# Reading the interface between a minibinder and a Clostridiaceae transporter

The binder covered a largely helical surface on a Clostridiaceae transporter, possibly a single domain of it. Acidic side chains lined much of this surface, interspersed with histidines and hydrophobic patches. The binder was an 88-residue miniprotein with three helices. All structures and effects described here came from computation, not experiment.

Target sequence: MKKRFMIEQCRRLGIIHQEESEELKQEDELNSKWLIIHNDGHKELMNDFVKFLKSTDNEEKRVAKKWLKKSIKKSNDIIKKLDAKYNDFVNDEVMNQEDERIYHMNDGAICIAYTLINIIDKSKYISKLK

Starting binder: MFAYRIKFRKEQIKRAKKRGNSFEYFLYIEYALLKAEQMIDDLKDNLDDADDDDDDEETKAILEKNLKVAKEFYKDLEKLEDELIKKS

Predicted starting complex, target first:
């Protein structure tokens, strides 16, 4: 795996997500806030991943994927606790604002971590997309 | 909150399609498929637990309704992915 390539993909994705968040800030909609926070989750995960890549000389795909999978597990555990706390499958209660922020931050982290795994594996479909 | 989870995924997909970014569109469809599968699995487990614990019929009815909604969502996402792959 080329470490510089992955760092560059994180930078390019960061620009895309920042542009999305700037557009969302112009909208006065309930979901815009949570979509922005989801994008903040992308940014936090990618910043941590770039720091990890810079901290090691090991360029094996399995090392990077293991780091990403560990991050996915950590965020999934947080989301599972929130789902249980609110009994989400039965209850229609709205989460308090801080819990909803935590939910969307971690959901964003999981989302981008899977994206980065797909980039590392050079998924046939992703290599065709711009 | 369950219905909101599905609405949130649909909004991400809709926005990615509107922006014309095929990478984002594919990304959000694939992630939504993963989440829908997890929802279905969790709902089936909750229904099994509700039967074992002899929960009231209202709780079981809500779970069954939500399972149907999650399965429909998964099916809709598969159709979207098939359409995207066909056009690529």
């Amino acid at each position: 795996m080329k470490k510089r390539f992955m760092i560059e993909q994180c930078r390019r994705l960061g620009i895309i997500h920042q542009e999305e968040s700037e557009e969302l800030k112009q909208e006065d909609e309930l979901n815009s806030k949570w979509l922005i926070i989801h994008n903040d989750g992308h940014k936090e995960l990618m910043n941590d991943f770039v720091k990890f890549l810079k901290s090691t000389d090991n360029e094996e795909k399995r090392v990077a994927k293991k780091w990403l999978k560990k991050s996915i597990k950590k965020s999934n555990d947080i989301i599972k606790k929130l789902d249980a706390k609110y009994n989400d499958f039965v209850n229609d209660e709205v989460m308090n604002q801080e819990d909803e922020r935590i939910y969307h931050m971690n959901d964003g982290a999981i989302c981008i971590a899977y994206t980065l795994i797909n980039i590392i594996d050079k998924s046939k479909y992703i290599s065709k997309l711009k | 909150m369950f219905a909101y989870r599905i609405k949130f995924r649909k909004e991400q997909i809709k926005r990615a399609k509107k922006r014309g970014n095929s990478f984002e569109y594919f990304l959000y469809i694939e992630y939504a498929l993963l989440k829908a599968e997890q929802m279905i699995d969790d709902l089936k487990d909750n229904l099994d637990d509700a039967d074992d614990d002899d929960d009231d019929e209202e709780t079981k009815a809500i779970l069954e309704k939500n399972l149907k909604v999650a399965k429909e969502f998964y099916k809709d996402l598969e159709k979207l992915e098939d359409e995207l792959i066909k056009k690529s």

Each mutant was built on the best design so far, and mutation labels always refer to the binder.

## Helix 1 and the acidic surface

R5Q+K7R+R19K+Y31L was predicted to perform about like the starting design, which was kept. On helix 1, Gln5 lost the salt bridge to the target's Asp88, Arg7 made no lasting contact, and Lys19 paired with Glu20 instead of Glu23. On helix 2, Leu31 gave up tyrosine's hydrogen bonds to the target's Asp107. The pose also shifted, so new contacts may have offset the losses.

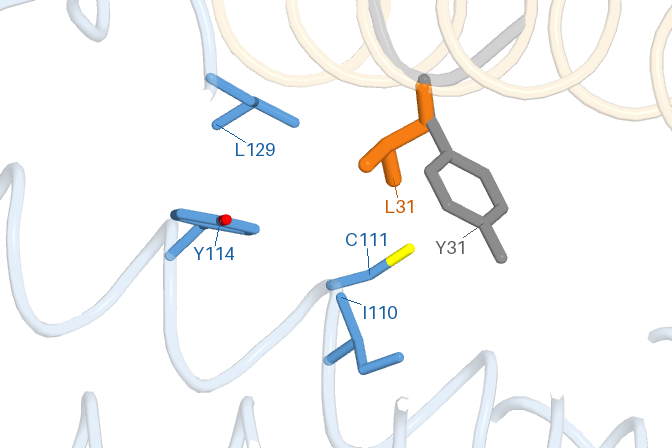
Y31L near the target's Ile110, Cys111 and Tyr114, with the old binder overlaid on the new pose, the old side chain gray, the new one orange and target residues blue. Each close-up shows one of several predicted models, with close polar atoms joined by dashes; the text goes by what most predictions agree on, which may be fewer bonds.

Against the starting design, M1E+R9Q lost on predicted affinity. The binder's N-terminal methionine had rested on the target's Asp88, Glu93 and Val94, whereas glutamate only grazed this acidic loop. Neutral Gln9 could not replace arginine's salt bridge to the target's Asp107. Both mutations made the binder more negative, probably a poor match here.

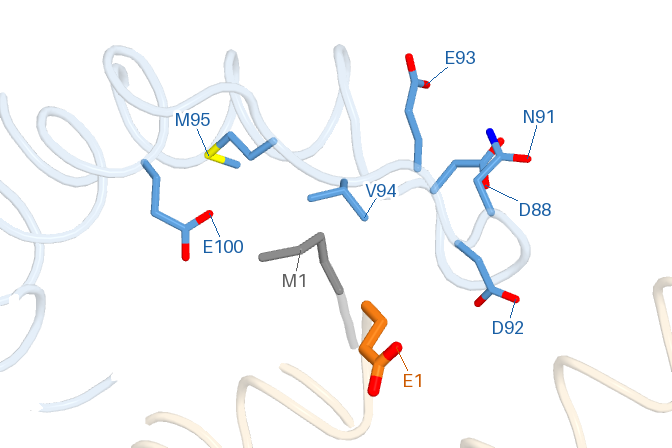
M1E beside the target's Asp88, Asp92, Glu93 and Val94.

## Helix 2 and its neighbors

E24H+K35T was modelled to bind more strongly and became the best design so far. On helix 2, Glu24 had sat near the like charge of the target's Glu20. Histidine hydrogen-bonded to that residue and packed against Ile16 and His17, while Thr35 shed a marginal contact. Relieved repulsion is a plausible explanation, though neither mutation was tested alone.

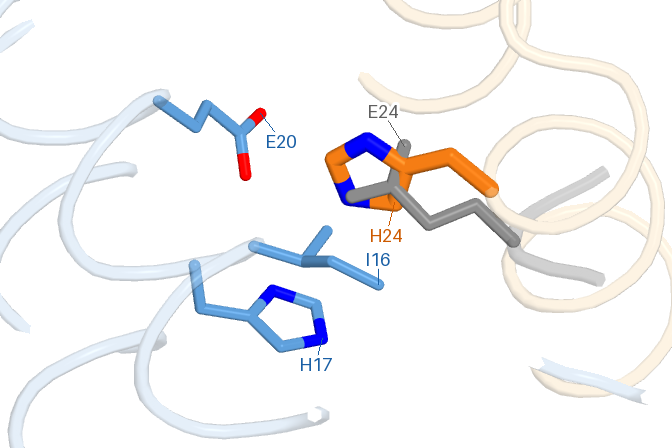
E24H with the target's Ile16, His17 and Glu20.

The predicted binding of R19M+A36V fell far below that of the best design so far. Met19 still lay against the target's Glu20 but had no charge to pair with Glu23. Position 36 had no stable contact before or after, so any effect there was probably indirect.

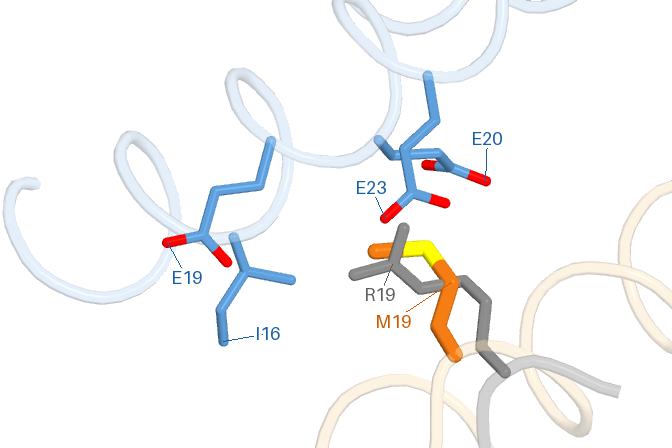
R19M among the target's Glu19, Glu20 and Glu23.

Following A3K+Y31F, the complex showed impaired binding in the model. Lys3 lost alanine's backbone hydrogen bond to the target's Asp92. Tyr31 had by now been hydrogen-bonding to the target's His42; phenylalanine, lacking the hydroxyl, settled against Asp107, Ile110 and Cys111. The binder's Met1 also lost contacts, so the cause could have lain at either site.

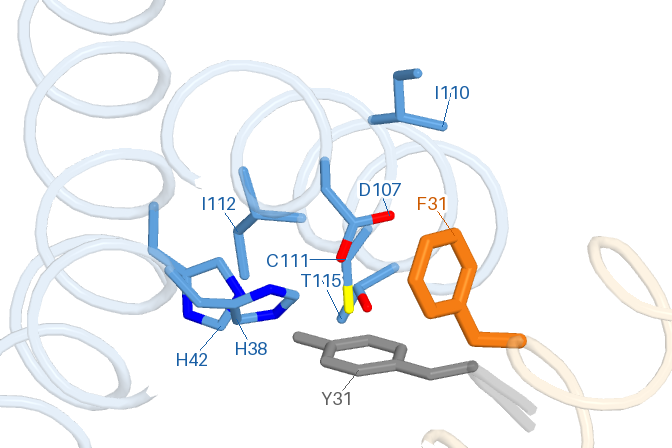
Y31F near the target's His42, Asp107, Ile110 and Cys111.

Y28E+I62Q was predicted to underperform the best design so far by a wide margin. Tyr28 on helix 2 had hydrogen-bonded to the target's His17 and Glu20. Glutamate engaged neither, perhaps because it was shorter and shared Glu20's charge. On helix 3, Gln62 still touched the target's Val90, now setting a polar group against a hydrophobic one.

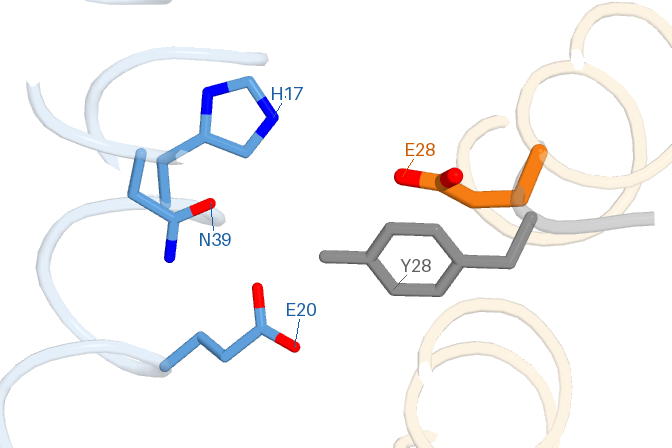
Y28E with the target's His17, Glu20 and Asn39.

## The arginines and the hydrophobic patches

R9Y+R15Q+H24Y+L43E lost heavily on computed affinity. Tyr9 reduced the salt bridge with the target's Asp107 to a hydrogen bond, and Gln15 forfeited those with Glu27 and Glu29. Tyr24 reached the backbone of the target's Ile16, while charged Glu43 abandoned Phe89. Both electrostatics and packing probably suffered.

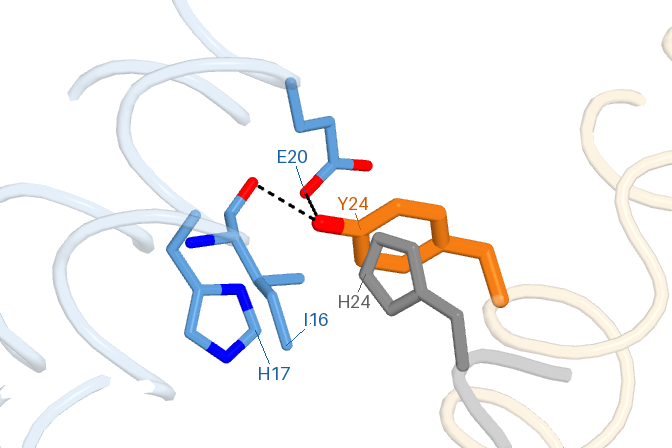
H24Y facing the target's Ile16, His17 and Glu20.

R9M+F23L+L27R+D42S was expected to bind far more weakly than the best design so far. Met9 left the target's Asp107 without its salt bridge, and the smaller Leu23 kept Leu129 but lost Leu13 and Ile16. Arg27 swapped packing on the target's Thr115 for a hydrogen bond. Ser42 removed a like charge near the target's Asp83, but any benefit was evidently outweighed.

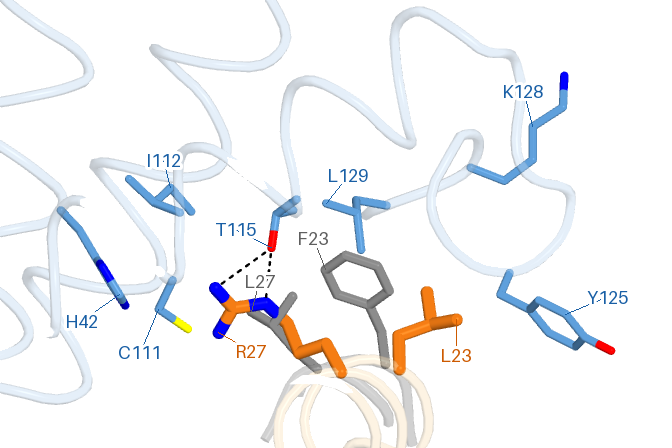
F23L+L27R near the target's Thr115, Tyr125 and Leu129.

R15Y+R19P+L63F+N66S also fell far short in predicted binding. Tyr15 kept some packing and hydrogen-bonded to the target's Glu23, but the salt bridges from both binder arginines disappeared. Proline may also have distorted helix 1. On helix 3, both Phe63 and the shorter Ser66 lost hold of the target's Phe89.

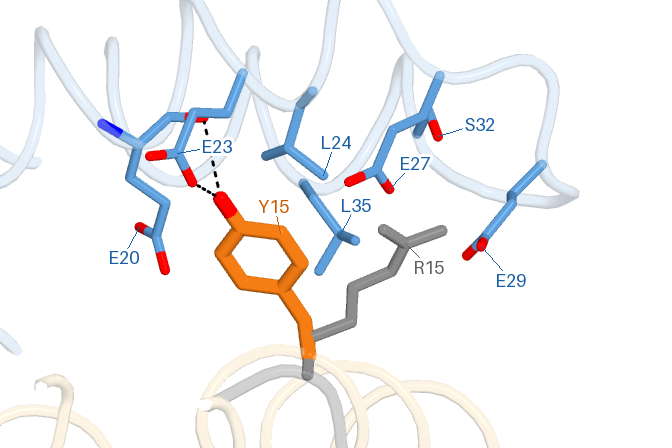
R15Y among the target's Glu20, Glu23, Leu24 and Glu27.

After F8Y+R19Y+L27F+L34V, modelled binding was severely impaired. Tyr8 gained hydrogen bonds to the target's His38 and His104, Phe27 extended to Asn118, and the smaller Val34 still met Tyr114. Tyr19 traded its salt bridge with the target's Glu23 for a hydrogen bond. That lost charge may have mattered, but the contacts did not explain so large a drop.

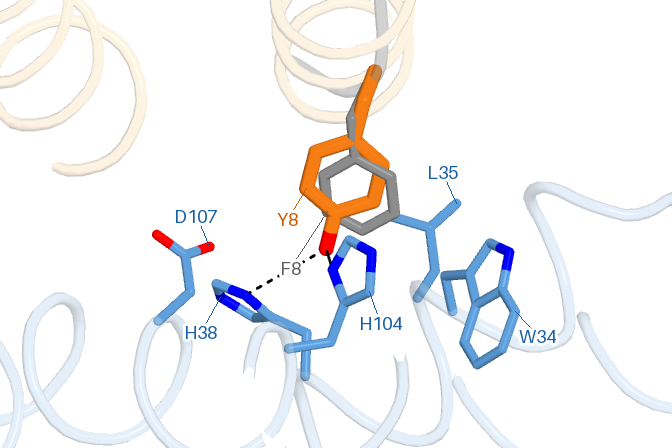
F8Y with the target's Trp34, Leu35, His38 and His104.

R9H+H24Y was computed to underperform the best design so far. Tyr24 looked well accommodated, hydrogen-bonding to the target's His17 and Glu20. His9, shorter than arginine and usually neutral, no longer engaged the target's Asp107, making it the likelier liability.

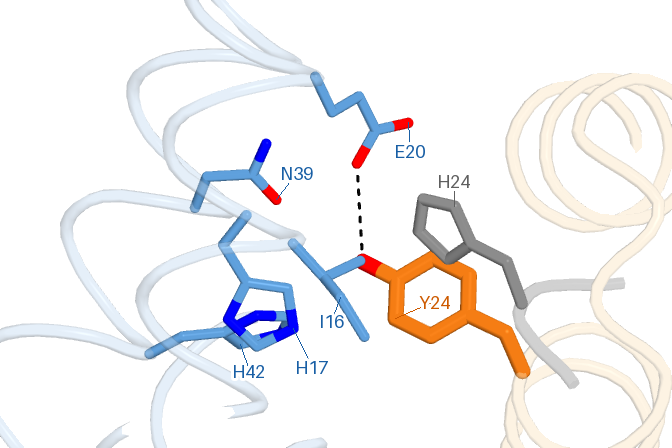
H24Y beside the target's Ile16, His17 and Glu20.

## Around the target's Asp88 and Phe89

F2Q+M39Q lost on predicted affinity. Like phenylalanine, Gln2 hydrogen-bonded to the target's Asp88, and it also touched Phe89, which position 39 only brushed in either form. These contacts offered little explanation, although the neighboring binder residue, Met1, lost packing.

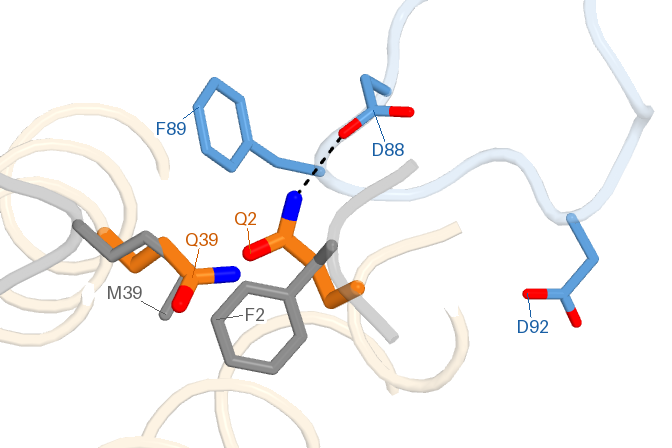
F2Q+M39Q near the target's Asp88, Phe89 and Asp92.

R5F+E11D+F23L+L43F was modelled to bind less well than the best design so far. Phe5 exchanged salt bridges with the target's Asp83 and Asp88 for packing on Met95 and Tyr103. Leu23 met the target's Ile126 but lost its former hydrophobic partners. Asp11 hydrogen-bonded to the target's Asn31 and Phe43 stayed on Phe89, so positions 5 and 23 seemed the more costly.

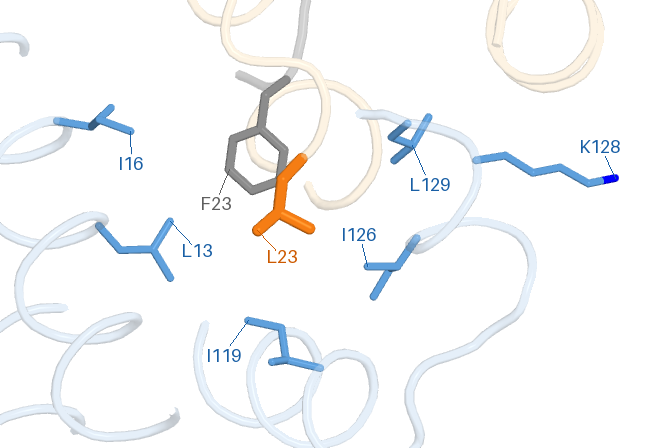
F23L among the target's Leu13, Ile16, Ile126 and Leu129.

The predicted binding of R9T+N66L lagged far behind. Short, neutral Thr9 made no contact with the target's Asp107. On helix 3, Leu66 lacked the amide with which asparagine had hydrogen-bonded to the backbone of the target's Phe89. Each mutation thus removed a polar anchor.

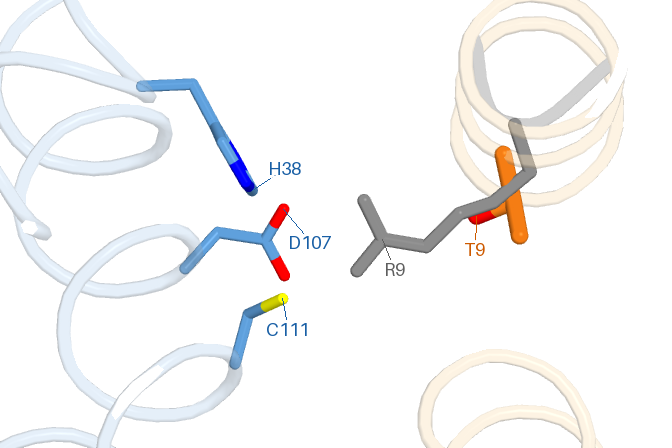
R9T with the target's His38, Asp107 and Cys111.

Following F2D+L34A+L43V+N46Q, computed binding dropped sharply. Asp2 brought negative charge toward the target's Asp88 and lost the hydrogen bond to it. On helix 2, the smaller Ala34 and Val43 fell short of the target's Tyr114 and Phe89, respectively, and Gln46 lost a faint contact with Phe89. Repulsion and thinner packing may both have contributed.

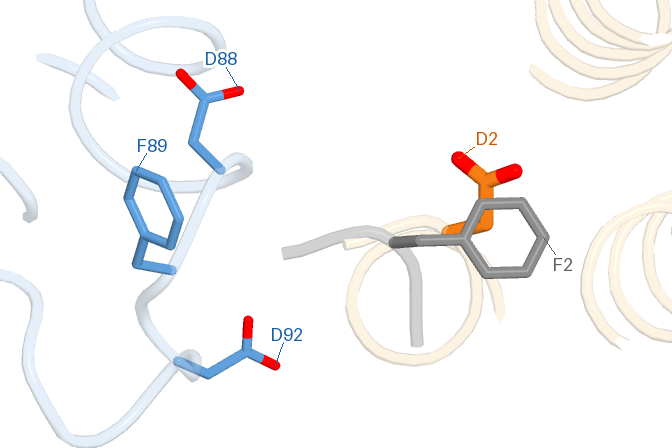
F2D beside the target's Asp88, Phe89 and Asp92.

## The central helices and the binder's ends

R9K+Y28F was predicted to underperform the best design so far. Lys9 preserved the salt bridge to the target's Asp107. Phe28 rested on the target's His17 but, without a hydroxyl, lost the hydrogen bonds to His17 and Glu20. That suggested a role for the hydroxyl, though lysine may also have been an imperfect substitute for arginine.

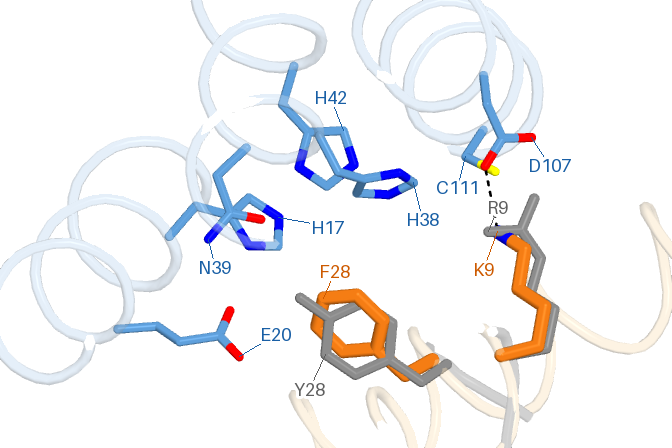
R9K+Y28F with the target's His17, Glu20 and Asp107.

M1G+E11F+Y31F+S88N won on predicted affinity and became the best design so far. On helix 1, Glu11 had sat near the target's like-charged Glu29; phenylalanine instead packed against Glu29, Asn31, Ser32 and Leu35. Gly1 gave up methionine's packing but made backbone hydrogen bonds to the target's Asp88 and Glu93. Phe31 remained on the target's His42 and Cys111, and the binder's C-terminal Asn88 reached Leu129. Position 11 offered an appealing explanation, but its effect was not isolated.

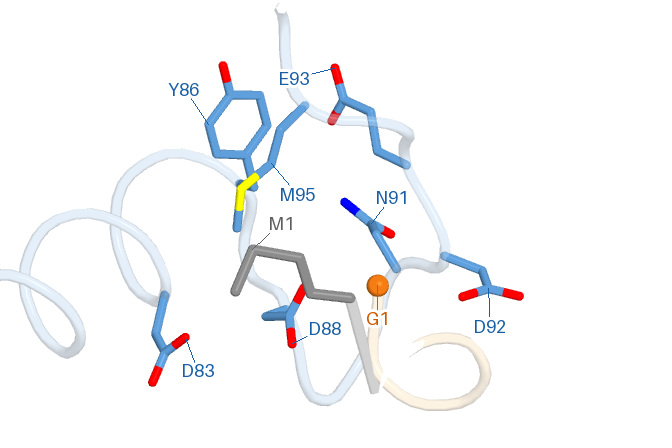
M1G near the target's Asp88, Asn91, Asp92 and Glu93.

S22D+L27F was expected to bind more weakly than this new best. On helix 2, Asp22 lost a slight contact with the target's Leu129, while Phe27 packed more fully than leucine against Cys111 and Thr115. The binder's Phe8 and Phe23 each lost packing, so the larger ring may have displaced other parts of the interface.

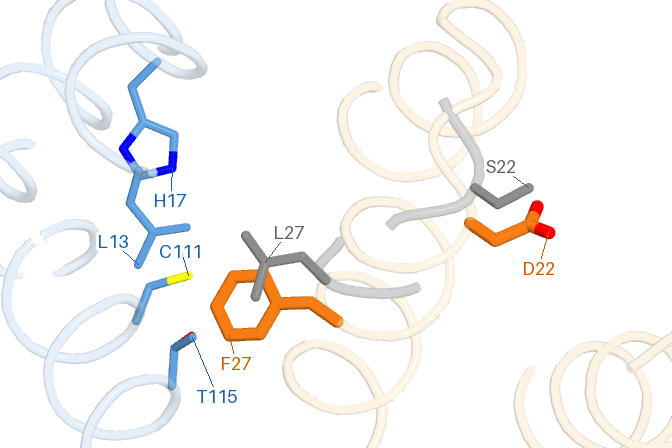
S22D+L27F near the target's Leu13, His17, Cys111 and Thr115.

The modelled binding of A3M+R5Y+F8K+Q12D fell far below that of the best design so far. Met3 lost the backbone hydrogen bond to the target's Asp92, and Tyr5 gave up the salt bridges to Asp83 and Asp88. Lys8 kept only the target's His104, leaving Trp34, Leu35 and His38, while Asp12 lost the hydrogen bond to His38. Much of helix 1's grip went at once.

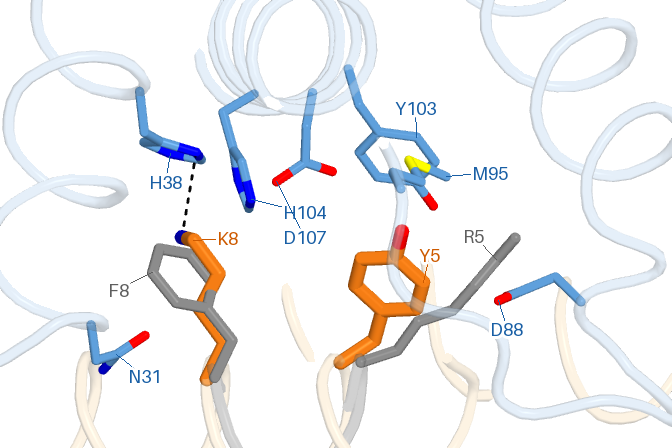
R5Y+F8K with the target's His38, Asp88, Tyr103 and His104.

## What this target wants from a binder

The best design overall carried E24H+K35T and M1G+E11F+Y31F+S88N. It had a confidently modelled interface and was predicted to bind better than the starting design.

Final binder: GFAYRIKFRKFQIKRAKKRGNSFHYFLYIEFALLTAEQMIDDLKDNLDDADDDDDDEETKAILEKNLKVAKEFYKDLEKLEDELIKKN

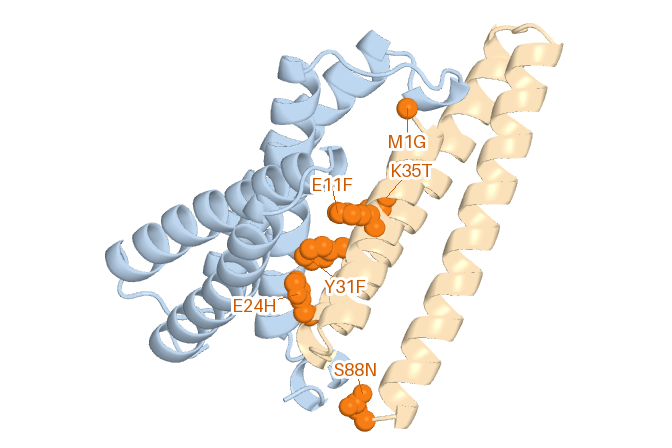
The final complex, with the target pale blue, the binder pale orange and side chains that differ from the start shown as orange spheres.

The predictions favored positive charge along helix 1: Arg5 facing the target's Asp83 and Asp88, Arg9 facing Asp107, and Arg15 and Arg19 facing Glu20, Glu23 and Glu27. Every mutant that replaced Arg9 fared worse, although one with Gln5 and Lys19 held level.

They also favored substantial hydrophobic side chains: the binder's Phe8 and Phe11 around the target's Leu35, Phe23 against Leu13, Ile16 and Leu129, Leu34 against Tyr114, and Leu43 and Leu63 against Phe89. The preferred polar contacts ran from the binder's His24 and Tyr28 to the target's His17 and Glu20, and from Asn66 to the backbone of Phe89.

The predictions argued against placing carboxylates beside the target's own, shrinking side chains on its hydrophobic patches, or assuming that a bigger ring must help. Because mutations always came in groups, these preferences remain inferences about individual positions.